Editing a nanobody against 8-oxo-dGTP diphosphatase

The target is 8-oxo-dGTP diphosphatase from an Omnitrophica bacterium: MKSATAGVIWDQDQVLIAKRRKDEYWEFPGGKIEPGESAQECLIREIREELSISIRIEEYLARIQGRFRGRDMDLHAFHAVWVAGDLDLSVHTEVRRIDPLELPQYRFIHEDREIVKIIKP

The starting nanobody, numbered sequentially like the target: QVQLQESGGGLVQAGGSLRLSCAVSGSNFRILSVDWYRQAPGKQRELVASLVGSGSTLYADSVKGRFTITRDNAKNTVYLQMNSLKPEDTAVYYCHAMGISRGDPFATYDYWGQGTQVTVSS

All structures and binding outcomes here are computer predictions, not measurements.

1. As for S50G, the binder ends up with far worse predicted binding. Ser50, in the binder's CDR2, hydrogen bonds to the target's Arg48, whereas the glycine variant cannot be placed on the target with confidence. Glycine has no hydroxyl and loosens the backbone, and either could matter.

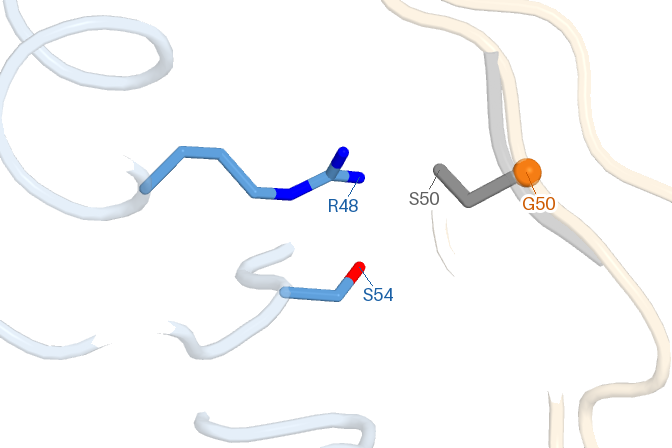
S50G near target Arg48 and Ser54, overlaid on the earlier pose, with the old side chain gray, the new residue orange and the target blue. These views use one predicted model apiece and draw its polar contacts as dashes; the text counts only contacts that most of the models share.

2. In this binder, L32Y sharply reduces predicted binding. Leu32, in CDR1, rests against Gln40, Glu41 and Ile44 on a target helix. With tyrosine, no reliable pose emerges, perhaps because the ring is too bulky for that spot.

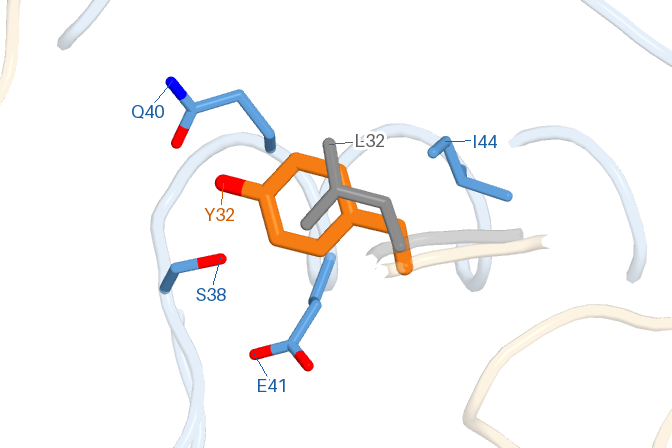
L32Y overlaid on the earlier pose, beside target Gln40, Glu41 and Ile44.

3. Flag on L32D: a large predicted affinity loss. The binder again lacks a dependable placement. Aspartate is small, so bulk cannot be the whole story at this position. It probably suffers from replacing a greasy contact with a negative charge next to the target's Glu41.

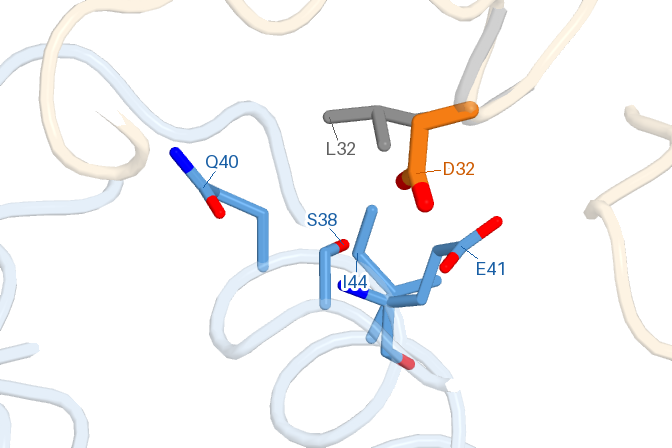
L32D overlaid on the earlier pose, beside target Gln40, Glu41 and Ile44.

4. As for A107L, the binder is expected to bind worse. Ala107, in CDR3, only grazes the target's Gln40, and leucine makes no lasting contact at all. The larger side chain may disturb the loop, but the contacts do not establish a cause.

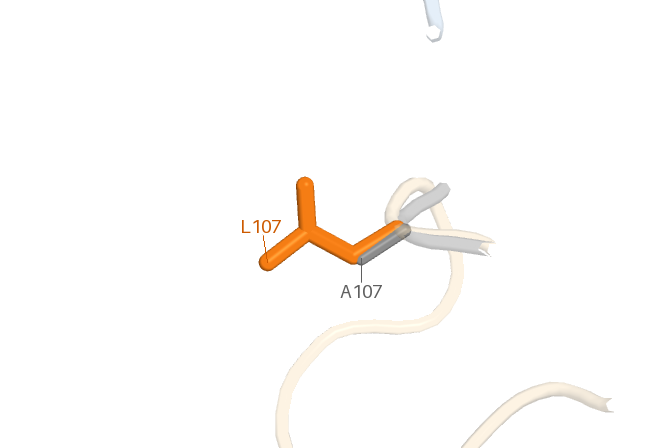
A107L, with no target residue near enough to draw.

5. In this binder, L32I leaves predicted binding about the same. Isoleucine covers the target's Gln40, Glu41 and Ile44 just as leucine does. This suggests that the site suits a medium-sized aliphatic side chain, however it branches. Leu32 stays.

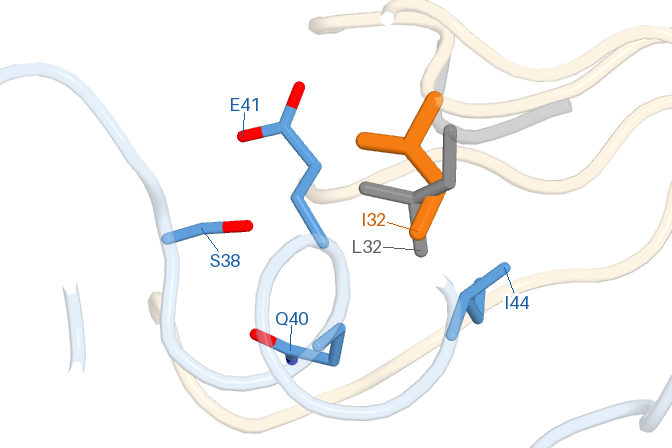
L32I beside target Gln40, Glu41 and Ile44.

6. Flag on L58M: a predicted affinity loss. Leu58, in CDR2, lies against the target's Arg48, Ile53, Ser54 and Gly85, while methionine meets Arg63 and Gln65 instead. The binder also loses Met98's packing on target Ile57 and Thr108's hydrogen bond to target Gln40. The whole pose seems to shift, so compact leucine may hold it better than flexible methionine.

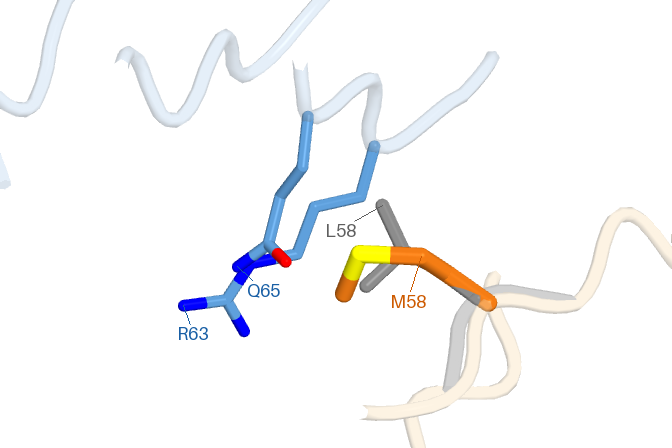
L58M near target Arg63 and Gln65, with the old binder overlaid on the new pose.

7. As for V52T, the binder is predicted to bind about as well as before. Val52, in CDR2, sits against the target's Ile44. Threonine, similar in shape but more polar, just brushes Ile44 and Arg48. Valine's contact apparently contributes little, and the edit is not kept.

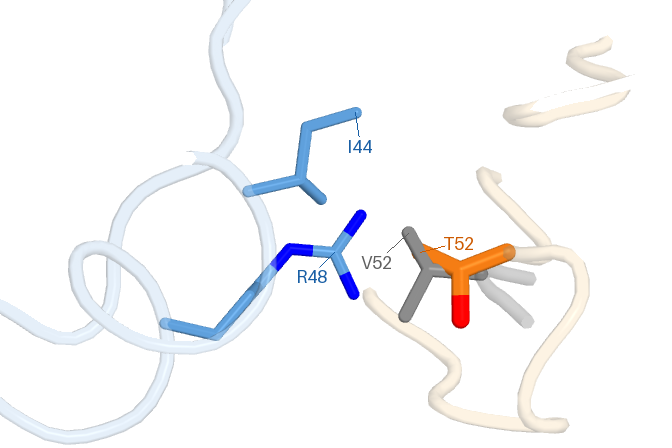
V52T beside target Ile44 and Arg48.

8. In this binder, M98Q with D110N reduces predicted binding. Both edits are in CDR3. Met98 packs against the target's Ile44, Arg56 and Ile57. Glutamine keeps the Arg56 contact but trades the nonpolar packing for hydrogen bonds to the backbone of Ile55 and Ile57. Asn110 leans on Arg56, as aspartate does, and adds a bond to the Ile57 backbone. Elsewhere, the binder's Arg30 stops packing on target Glu41. The new hydrogen bonds may not repay the lost packing, though neither edit can be blamed alone.

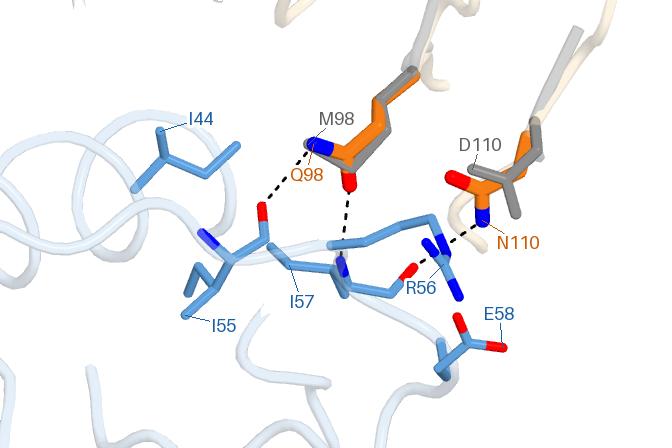
M98Q and D110N among target Ile44, Ile55, Arg56 and Ile57.

9. Flag on S33E: a predicted affinity gain. Ser33, in CDR1, has no stable contact with the target. Glutamate is longer and negatively charged, and it forms a salt bridge with the target's Arg48, which likely explains the gain. This variant becomes the best design so far.

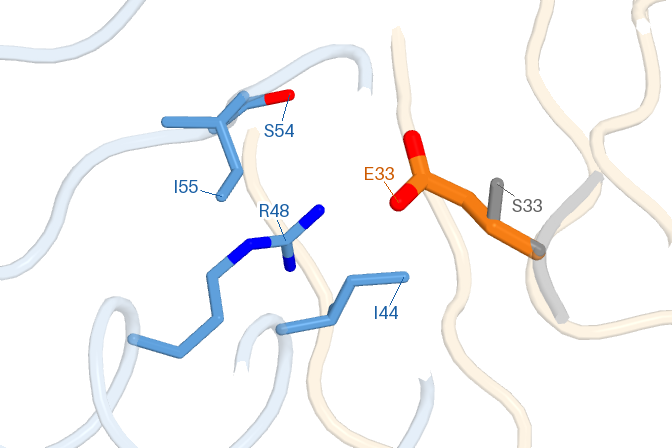
S33E near target Ile44 and Arg48.

10. As for V52I, the binder ends up with better predicted binding. Valine packs only on the target's Ile44, while isoleucine also reaches Arg45 and Arg48. Arginine has a hydrocarbon stem that a nonpolar group can rest against. Since valine-sized threonine makes little difference, the extra reach probably matters. Ile52 joins Glu33 in the best design so far.

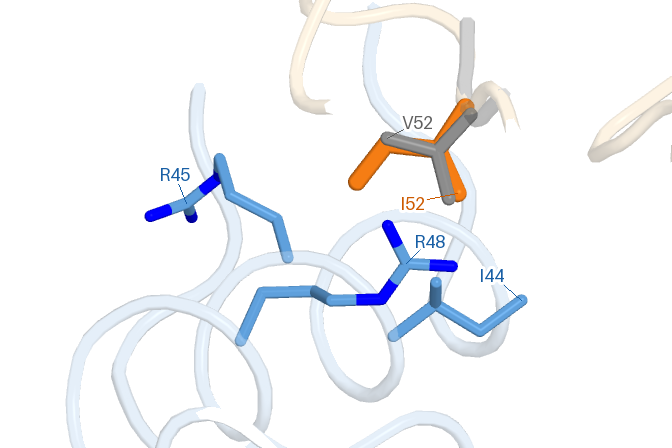
V52I beside target Ile44, Arg45 and Arg48.

11. In this binder, E33R with F106L greatly reduces predicted binding. Beforehand, Glu33 pairs with the target's Arg48, and Phe106 in CDR3 packs on target Tyr60 and His76 while its backbone bonds to Gln40. The variant has no trustworthy pose. Arginine could repel Arg48, and leucine could fill the aromatic site poorly, but the two effects cannot be separated.

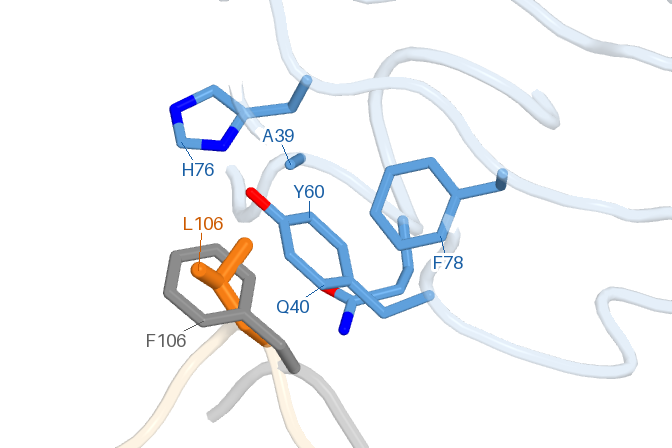
F106L among target Gln40, Tyr60, His76 and Phe78.

12. Flag on H96N with I100F: a large predicted affinity loss. In the best design so far, these CDR3 residues make modest contacts: His96 skims the target's Arg56, and Ile100 rests on Gln40. After the edits, the binder's position is uncertain. The phenyl ring might crowd the interface, or asparagine might support the loop less well; this step cannot tell which.

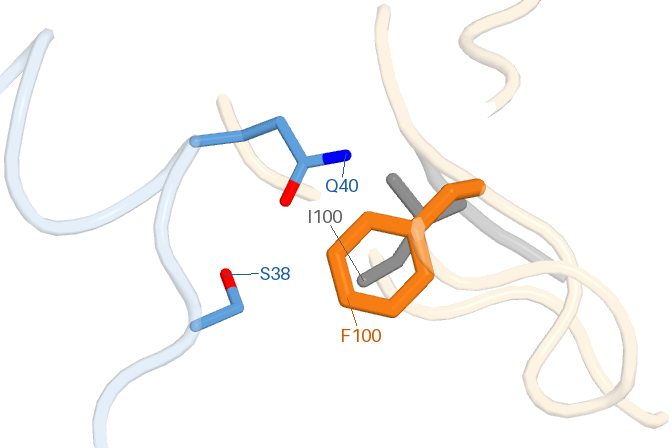
I100F near target Ser38 and Gln40.

13. As for T57H, the binder is expected to bind far worse. Thr57, in CDR2, makes only glancing contact with the target's Arg48, and so does histidine. The contacts do not explain the drop.

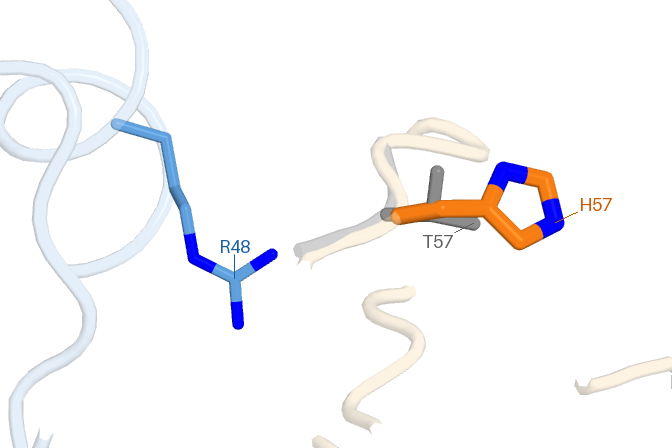
T57H near target Arg48.

14. In this binder, L32R severely reduces predicted binding. Leucine's packing on target Gln40, Glu41 and Ile44 gives way to an unresolved pose, even though arginine could in principle pair with Glu41. With tyrosine, aspartate and arginine all disruptive and isoleucine tolerated, nonpolar fit appears to matter more than charge pairing.

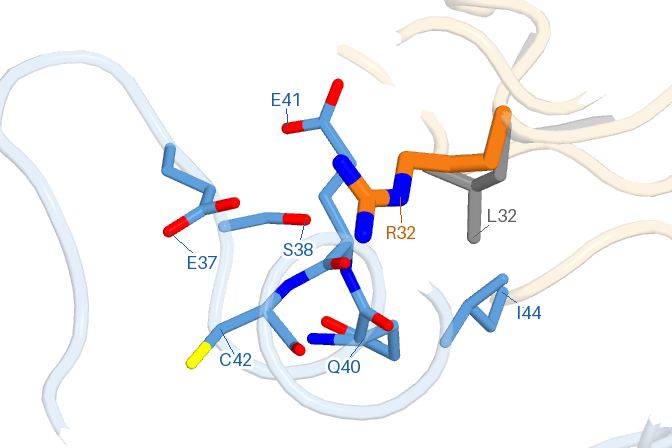
L32R overlaid on the earlier pose, beside target Gln40, Glu41 and Ile44.

15. Flag on S56R: a large predicted affinity loss. Ser56, in CDR2, by now hardly reaches the target's Arg48, whereas arginine packs against both Arg48 and Glu49. More contact need not help. The new positive charge may repel Arg48 or interfere with its salt bridge to the binder's Glu33.

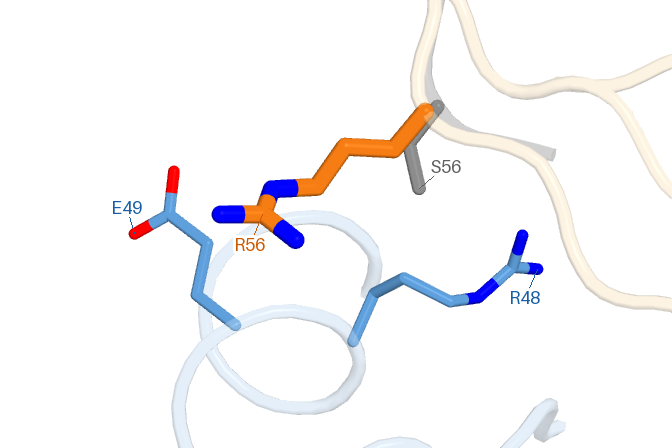
S56R beside target Arg48 and Glu49.

16. As for A107S, the binder ends up with much the same predicted binding. Serine, like alanine, only brushes the target's Gln40. Given the loss with leucine, this CDR3 position seems to prefer a small residue, polar or not. Ala107 stays.

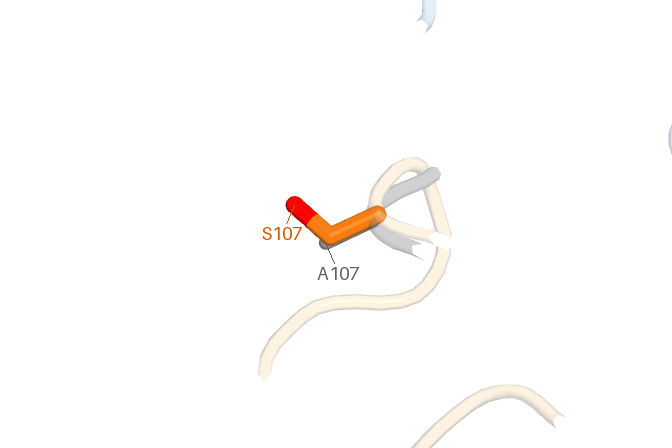
A107S, with no target residue in range.

17. In this binder, G99A with D110K boosts predicted binding. Neither glycine nor alanine at CDR3 position 99 holds a contact with the target, though alanine may stiffen the loop. Asp110 by now only grazes the target's Arg56. Lysine packs along it and hydrogen bonds to the backbone of Ile57 and Glu58, a plausible benefit of its long chain and terminal amine. Meanwhile, the binder's Leu32 loses contact with target Ile44, and Leu58 with target Ala84. Both edits are kept, and the credit belongs to the pair.

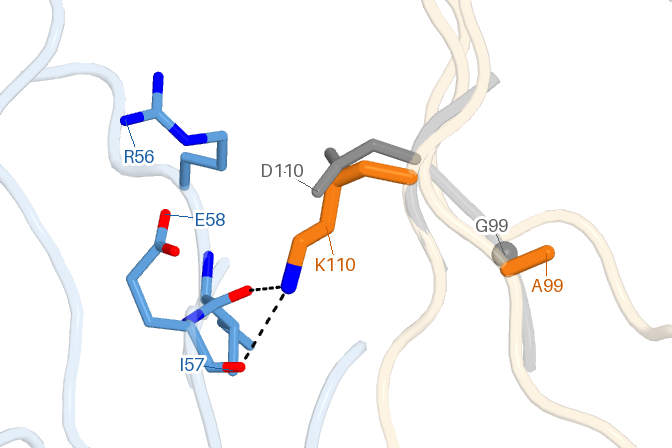
G99A and D110K, with target Arg56, Ile57 and Glu58.

The best design overall carries S33E, V52I, G99A and D110K. It has a confidently modelled interface and is predicted to bind far better than the start.

Its sequence: QVQLQESGGGLVQAGGSLRLSCAVSGSNFRILEVDWYRQAPGKQRELVASLIGSGSTLYADSVKGRFTITRDNAKNTVYLQMNSLKPEDTAVYYCHAMAISRGDPFATYKYWGQGTQVTVSS

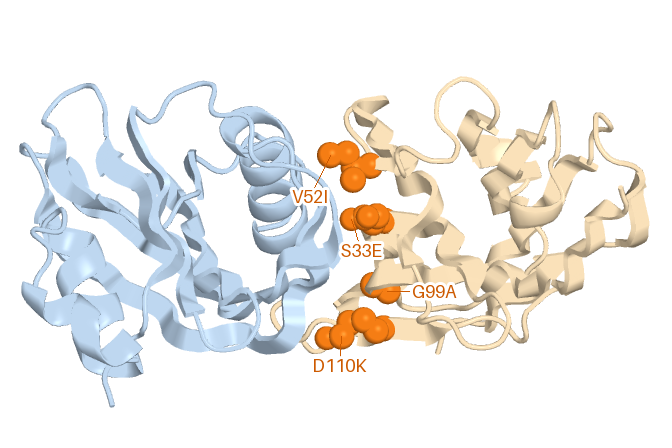
The final complex, with the target pale blue, the binder pale orange and the changed side chains as orange spheres.

The predictions favor a binder that covers the target's helix from Ala39 to Arg48 and the neighbouring strand around Arg56 and Ile57. Target Arg48 is best met by an acid at binder position 33, a hydroxyl at 50, and aliphatic packing from Ile52 and Leu58. Position 32 suits leucine or isoleucine against target Gln40 and Glu41. Binder Arg30 also forms a salt bridge with Glu41, and framework Tyr37 and Leu47 cover target Val83, although these three are never varied.

In CDR3, the favored design keeps Met98 on target Ile44 and Ile57, Ile100 on Gln40, and Phe106 on Tyr60 and His76, and it pairs Ala99 with a Lys110 that reaches the strand's backbone. The evidence for each of these comes only from double edits. Thr108 and the backbone of Pro105 and Phe106 supply hydrogen bonds to target Gln40.

The predictions argue against charged or large aromatic residues at binder position 32, glycine at 50, histidine at 57, methionine at 58, bulk at 107, and added positive charge facing the target's Arg48.